The target was the pyrroloquinoline quinone biosynthesis protein PqqD, from Lentisphaerota.

Target sequence: MFEFMQKRKSSGLDRRTSLMAIPVVNASVVSVPKKQGLEITLDVRRGDGFLARFQPPVMQRRVELDEIGAAVYGMIDGERSALDIVNWFVGQYKVNRREAELSCVEFLKSLAQRGVISIAVR

Starting nanobody, numbered sequentially along the chain: QVQLVESGGGLVQAGGSLRLSCTASGRTSSTNAYAWFRQAPGKERDRVSAIGGSSGITWYHDSVKGRFTISRDNAKNTVYLQMNSLKPEDTAVYYCAAGSGLFWSGGLGYDYWGQGTQVTVSS

Backbone model:
């Protein structure tokens, strides 16, 4: 069997799966308006190490969004799918759909990677 | 794997104009956004303007709205910053950056950076 060969996956299928996902802002996340955007703070755990297993430290992470990012972030309500957010973005900013899909999905993935949101499929 | 080269900086009197250029080479198909950042001595690096996609959605920092215009020529893989009505506070090193960074106010989302070009606005 050729399990070592399957690392090349189609991005088209991955994008469609991502559009069905439903983002939710994590409970520990706090946001504060800024003049041109939004500041997000959250607590994150340190990685595992010998000392960390005895007293895991909590660190604070800060992420800054511009006003476009803040507007997309405001659409995240645990009910809208990524596709719903993309559809809204296309209407709001008059951009072509493919660009909106790439930009919004990459943004949501980056927020998830940073612990700001969690992603669920209904 | 994207290389960015800025040009067009220099010394100009207040009220004058400059046009910065940023030419991209390499695997430019992996980038959806370009931006200009600037950093004055003793200051943090700030995003000045950004442009993304084929649709040309643009973003401007409030301090430059109405004076600066970002544009791109996709055939030449070049991004421009037209800077009009320049003020001494516009003095900085200007950096071109590329990535997927339209939603972020800092450098997050920009993987590729030029070496910078100096802009000096004299009063």
């Amino acid at each position: 069997m050729f399990e070592f060969m399957q690392k090349r996956k189609s991005s088209g299928l991955d994008r469609r799966t991502s559009l069905m996902a439903i983002p939710v802002v994590n409970a520990s996340v706090v946001s504060v308006p800024k003049k041109q955007g939004l500041e997000i703070t959250l607590d994150v755990r340190r990685g595992d190490g010998f000392l960390a297993r005895f007293q895991p430290p909590v660190m604070q992470r800060r992420v800054e969004l511009d006003e476009i990012g803040a507007a997309v972030y405001g659409m995240i309500d645990g009910e809208r799918s990524a596709l719903d957010i993309v559809n809204w973005f296309v209407g709001q900013y008059k951009v072509n759909r493919r660009e909106a899909e790439l930009s919004c999905v990459e943004f949501l993935k980056s927020l998830a990677q940073r612990g700001v949101i969690s992603i669920a499929v209904r | 794997q994207v290389q960015l080269v800025e040009s067009g900086g220099g010394l100009v009197q207040a009220g004058g104009s400059l046009r910065l250029s940023c030419t991209a080479s390499g695997r430019t198909s992996s980038t959806n956004a370009y931006a200009w950042f600037r950093q004055a001595p003793g200051k943090e690096r700030d995003r000045v303007s950004a442009i993304g996609g084929s649709s040309g959605i643009t973003w401007y920092h409030d301090s430059v709205k109405g004076r600066f215009t970002i544009s791109r020529d996709n055939a030449k893989n070049t991004v421009y910053l037209q800077m009009n009505s320049l003020k001494p506070e516009d003095t900085a090193v200007y950096y071109c950056a590329a990535g997927s960074g339209l939603f972020w106010s800092g450098g997050l989302g920009y993987d590729y950076w030029g070496q910078g070009t100096q802009v000096t606005v004299s009063s």

All the structures and changes in binding described here were computed, not measured.

## Step 1

We begin with I57S/F103I/S105G. In the binder's CDR2, I57 rested on target Y93 and V95. In CDR3, F103 nestled among target I68, G69, V72, F89, S103 and F107, and binder F103 and S105 made backbone hydrogen bonds to target D66 and E64, respectively.

The predicted outcome was a severely destabilized complex. No reliable pose emerged, perhaps because the smaller side chains left hydrophobic surface uncovered.

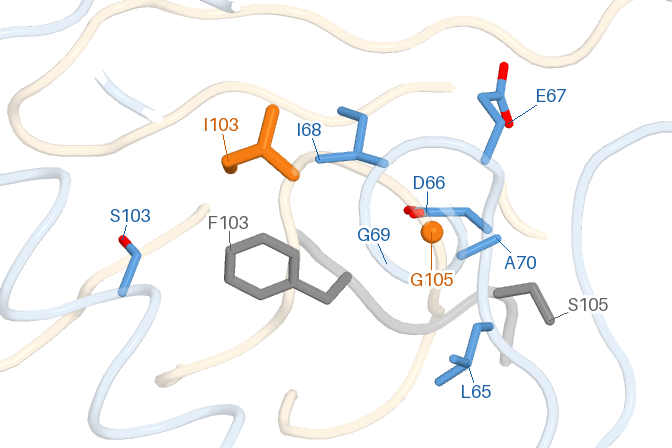
F103I and S105G are overlaid on the earlier pose near target D66, I68 and G69, with old side chains gray, new ones orange and target residues blue. In every panel, a dashed line is a polar contact in that particular model; a bond that most other predictions lack is treated as absent in the text.

## Step 2

G52E/S100I/L102E changed light contacts: binder G52 grazed target E99, while binder S100 and L102 brushed target E106 and D66/I68, respectively.

The prediction marked this as strongly affinity-reducing. The binder could not be placed with confidence; plausibly, the acidic surface repelled the added glutamates.

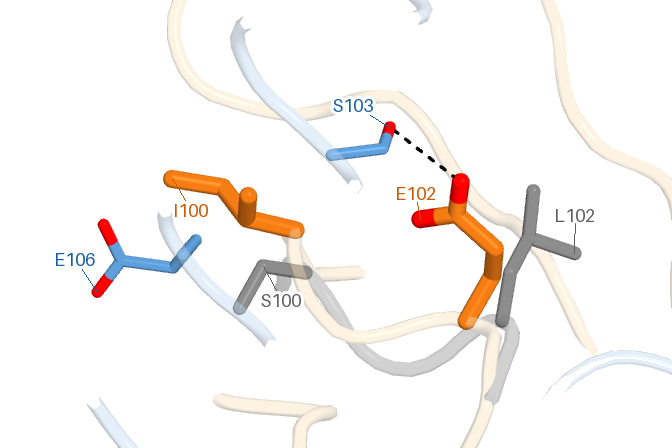
L102E and S100I appear with target S103 and E106.

## Step 3

I57A/F103L/W104T altered the binder's contact with target Y93, its ring in the hydrophobic pocket, and W104, which lay against target V63, L65, F107, S110 and L111.

With these edits, predicted affinity fell sharply. There was no dependable structure to show which mattered most.

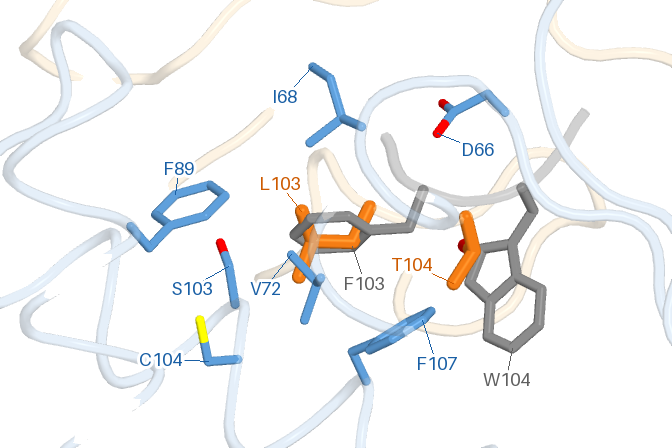
F103L and W104T are shown with target I68, V72, F89 and F107.

## Step 4

G52H/S55K/F103I combined a pocket edit with two in CDR2, where G52 skimmed target E99 and binder S55 hydrogen-bonded to it while touching target V95.

The modelled complex was likely far looser than with the current lead. It had no settled pose, and crowding near target E99 or poorer pocket filling could have been responsible.

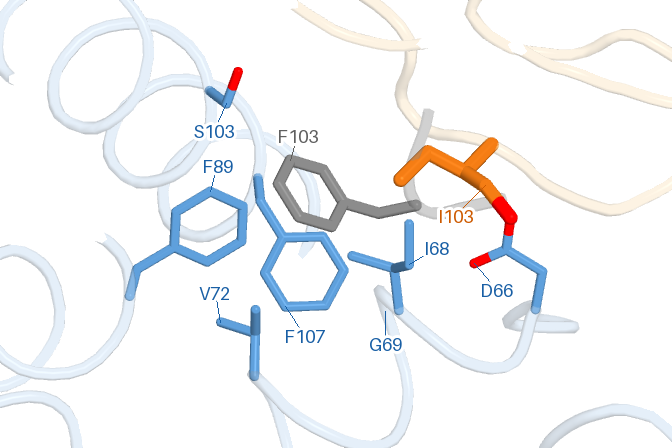
F103I is drawn with target I68, V72, F89 and F107.

## Step 5

Next came G53Y/S55N/F103H. Binder G53 and S55 both hydrogen-bonded to target E99, and binder F103 occupied the pocket.

The calculation suggested that these edits would badly compromise binding. No convincing arrangement appeared. Histidine may have been too polar for the pocket, and replacing glycine may have distorted CDR2.

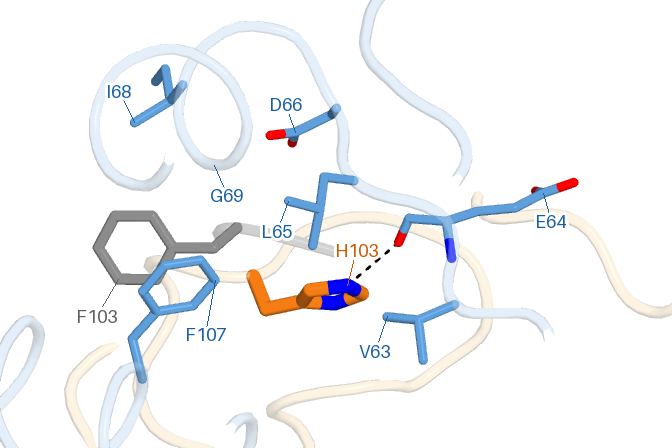
F103H appears alongside target L65, D66, I68 and F107.

## Step 6

Now consider G101F/W104T, both in CDR3. Binder G101 had no lasting contact, whereas W104 covered the target patch around V63, F107 and L111.

For this variant, predicted binding improved, and it became the current lead. Binder F101 settled against target S103, E106, F107 and S110, and binder S100 gained a backbone hydrogen bond to target S103. Binder T104 only skirted target E64 through D66, and binder S105 lost its packing against target E64.

The new ring probably outweighed the contacts surrendered, though neither edit was tested alone. Evidently the tryptophan was dispensable here.

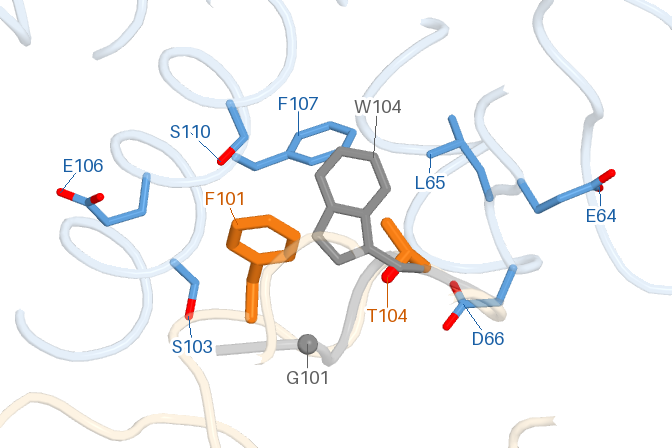
G101F and W104T are shown with target E64, L65, S103, E106 and F107.

## Step 7

N32S/G52D followed on that background. Binder N32, in CDR1, touched target E99 and hydrogen-bonded to target S103; binder G52 lay just beside that glutamate.

The pair was predicted to be affinity-reducing. Neither replacement held a contact, binder G53 and S54 lost their backbone bonds to target E99, and binder S54 released target N96. An aspartate so near a glutamate may have pushed CDR2 away.

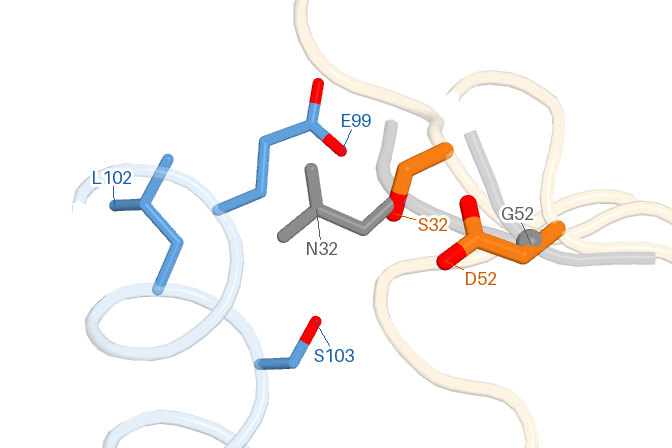
N32S and G52D appear with target E99, L102 and S103.

## Step 8

S55Y/F101W enlarged the binder serine bonded to target E99 and the ring lying along the target helix from S103 to S110.

Computed affinity dropped steeply. Binder Y55 met target K94, V95 and N96 but made no bond to target E99, while binder W101 touched target I68 instead of the helix. Binder N32, G53 and S54 also lost hydrogen bonds, suggesting that the extra bulk disturbed a close fit.

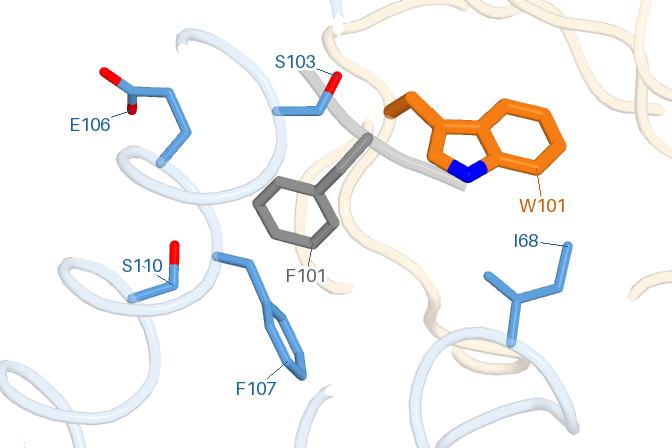
F101W is drawn with target I68, S103, E106, F107 and S110.

## Step 9

N32Y/L102S/F103P changed the binder's asparagine bonded to target S103, its leucine grazing target D66 and I68, and its pocket ring.

The complex was expected to be much looser than with the current lead, and no trustworthy pose was found. Proline lacks both an aromatic ring and a backbone NH, so pocket filling and pairing with target D66 may both have suffered.

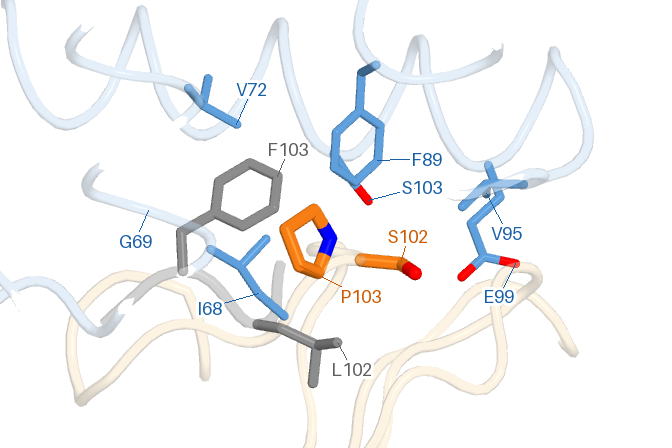
F103P and L102S are overlaid on the earlier pose near target I68, V72 and F89.

## Step 10

N32L/F101Y/F103P replaced three binder residues that all touched target S103, with the two rings also sharing target F107.

By prediction, these edits would greatly impair binding. The placement was uncertain; proline was again a suspect, but its effect could not be separated from the others.

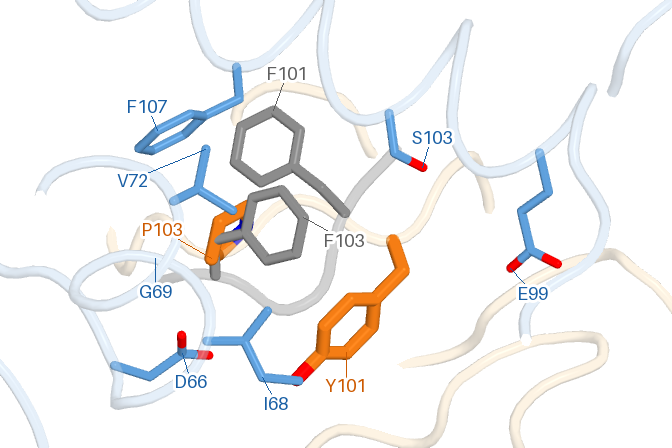
F103P and F101Y appear with target D66, I68, S103 and F107.

## Step 11

F101W/F103L/S105G involved the binder's helix-facing ring, its pocket ring and the serine paired with the backbone of target E64.

For this variant, modelled binding deteriorated drastically, leaving no credible pose. Both ring replacements were still hydrophobic, so shape may have mattered, as may the flexibility added by glycine.

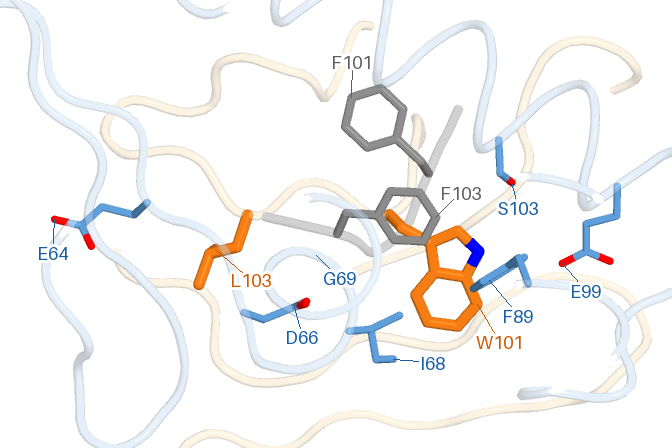
F103L and F101W are laid onto the earlier pose near target D66, I68, F89 and S103.

## Step 12

What about N32Y/L102R? Binder N32 contacted target E99 and S103, while binder L102 made only glancing contact with target D66 and I68.

The computed outcome was a much less stable complex, without a well-defined pose. Those modest contacts did not readily explain it, though a charge beside the hydrophobic pocket may have been costly.

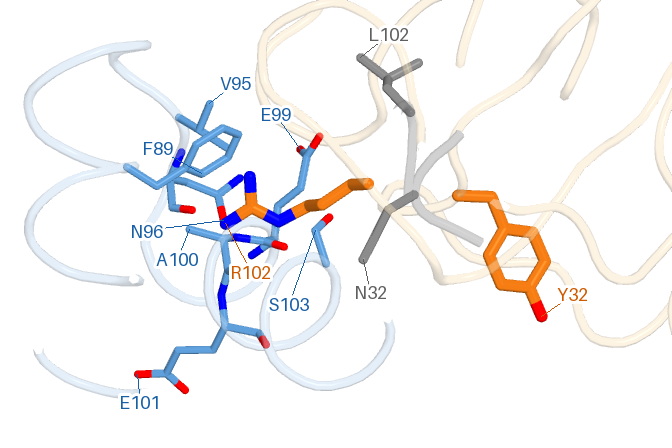
N32Y and L102R are laid onto the earlier pose near target F89, V95, E99 and S103.

## Step 13

Then came N32Y/S100L/S105T. Binder N32 and S100 both hydrogen-bonded to target S103, the latter also touching target E106, and binder S105 paired with target E64.

This combination was predicted to be affinity-enhancing and became the current lead. Binder L100 kept the serine's contacts, and T105 retained its backbone bond while adding packing against target D66. Binder Y32 had no steady partner, and binder F101 and F103 lost touch with target S110 and C104, respectively.

Threonine's preference for extended backbones may have steadied the pairing, and leucine may have covered more surface, but no single edit could claim the gain.

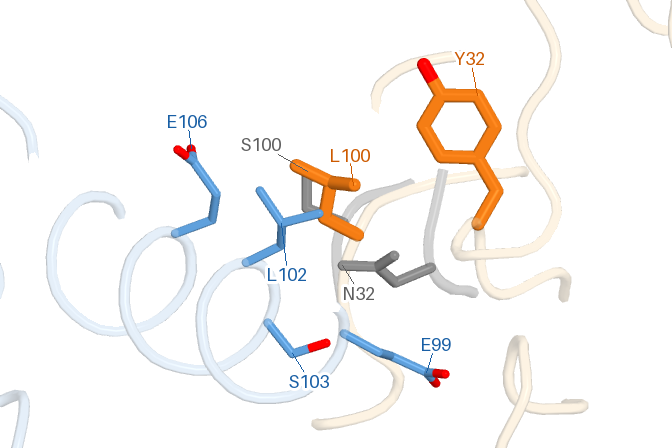
S100L and N32Y are shown with target E99, L102, S103 and E106.

## Step 14

F101S/G106V was made on that design. Binder F101 leaned on target S103, E106 and F107, and binder G106 just reached target E64.

With this pair, predicted affinity plunged, and no clear binding mode remained. Serine probably left the helix uncovered, while valine may have strained the loop.

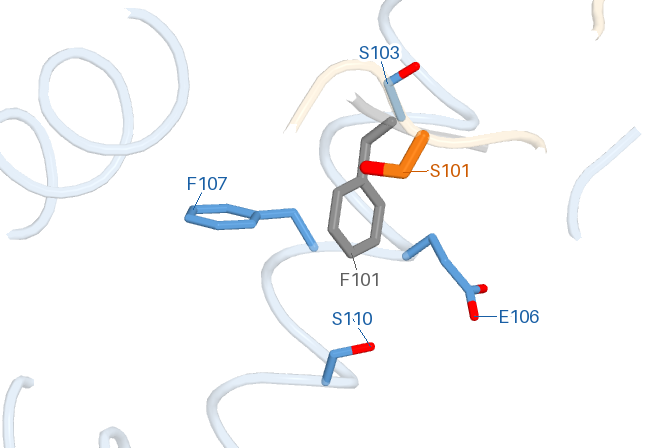
F101S appears with target S103, E106, F107 and S110.

## Step 15

F103K/L108H changed the binder's pocket ring and a CDR3 leucine resting on target V63, S110 and R114.

The predicted complex was far looser than with the current lead. The binder adopted a different pose, its K103 contacting target E64 and L65 and its H108 merely brushing target R62 and E64. The cost of burying lysine's charge may have driven the shift.

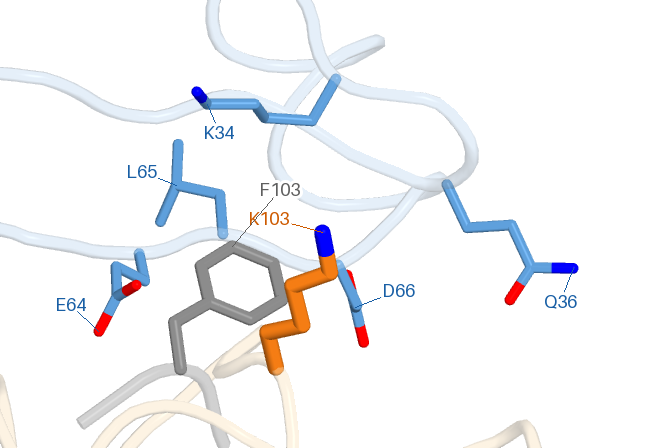
F103K is shown near target E64, L65 and D66, with the old binder laid onto the new pose.

## Step 16

W59I/F103I/T105D altered three binder residues contacting target D66. Of these, W59 in CDR2 also touched target Q36 and hydrogen-bonded to target E67.

The modelling indicated that these edits would seriously compromise binding. No reliable pose resulted, plausibly because two aromatic groups were removed and a negative charge was placed between target E64 and D66.

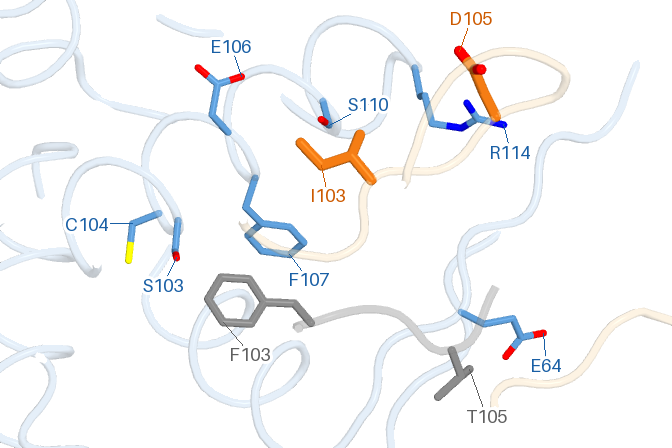
F103I and T105D are overlaid on the earlier pose with target E64, S103, F107 and S110.

## The design and its lessons

The best design came from step 13 and carried N32Y/S100L/G101F/W104T/S105T. It was predicted to bind far better than the start, with a confidently modelled interface.

Final sequence: QVQLVESGGGLVQAGGSLRLSCTASGRTSSTYAYAWFRQAPGKERDRVSAIGGSSGITWYHDSVKGRFTISRDNAKNTVYLQMNSLKPEDTAVYYCAAGLFLFTTGGLGYDYWGQGTQVTVSS

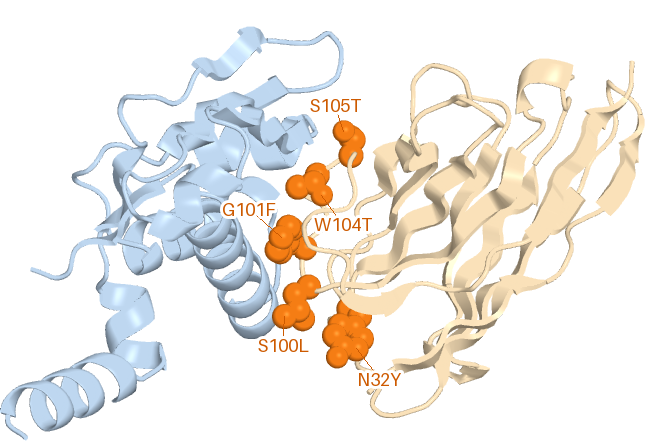
The whole final complex shows the target in pale blue and the binder in pale orange, with side chains that differ from the start as orange spheres.

So what did this target want? The predictions favored two binder phenylalanines: F103 in the pocket lined by target I68, V72, F89 and F107, and F101 against the adjoining helix. Every variant replacing either fared far worse, although each carried other edits too.

Around those rings, they favored a binder with leucine at 100 against target E106, threonine at 105 pairing with the backbone of target E64, and leucine retained at 108. In CDR2, small residues at 52 through 55 suited the hydrogen bonding to target E99, while binder I57 and W59 supplied packing. The binder's framework residues E44, R47 and D62, never edited, formed modelled salt bridges with target R62, D66 and K35, respectively.

The predictions disfavored combinations that crowded CDR2, placed acidic side chains beside the target's carboxylates, or offered the pocket an aliphatic residue, a proline or a polar group in place of phenylalanine.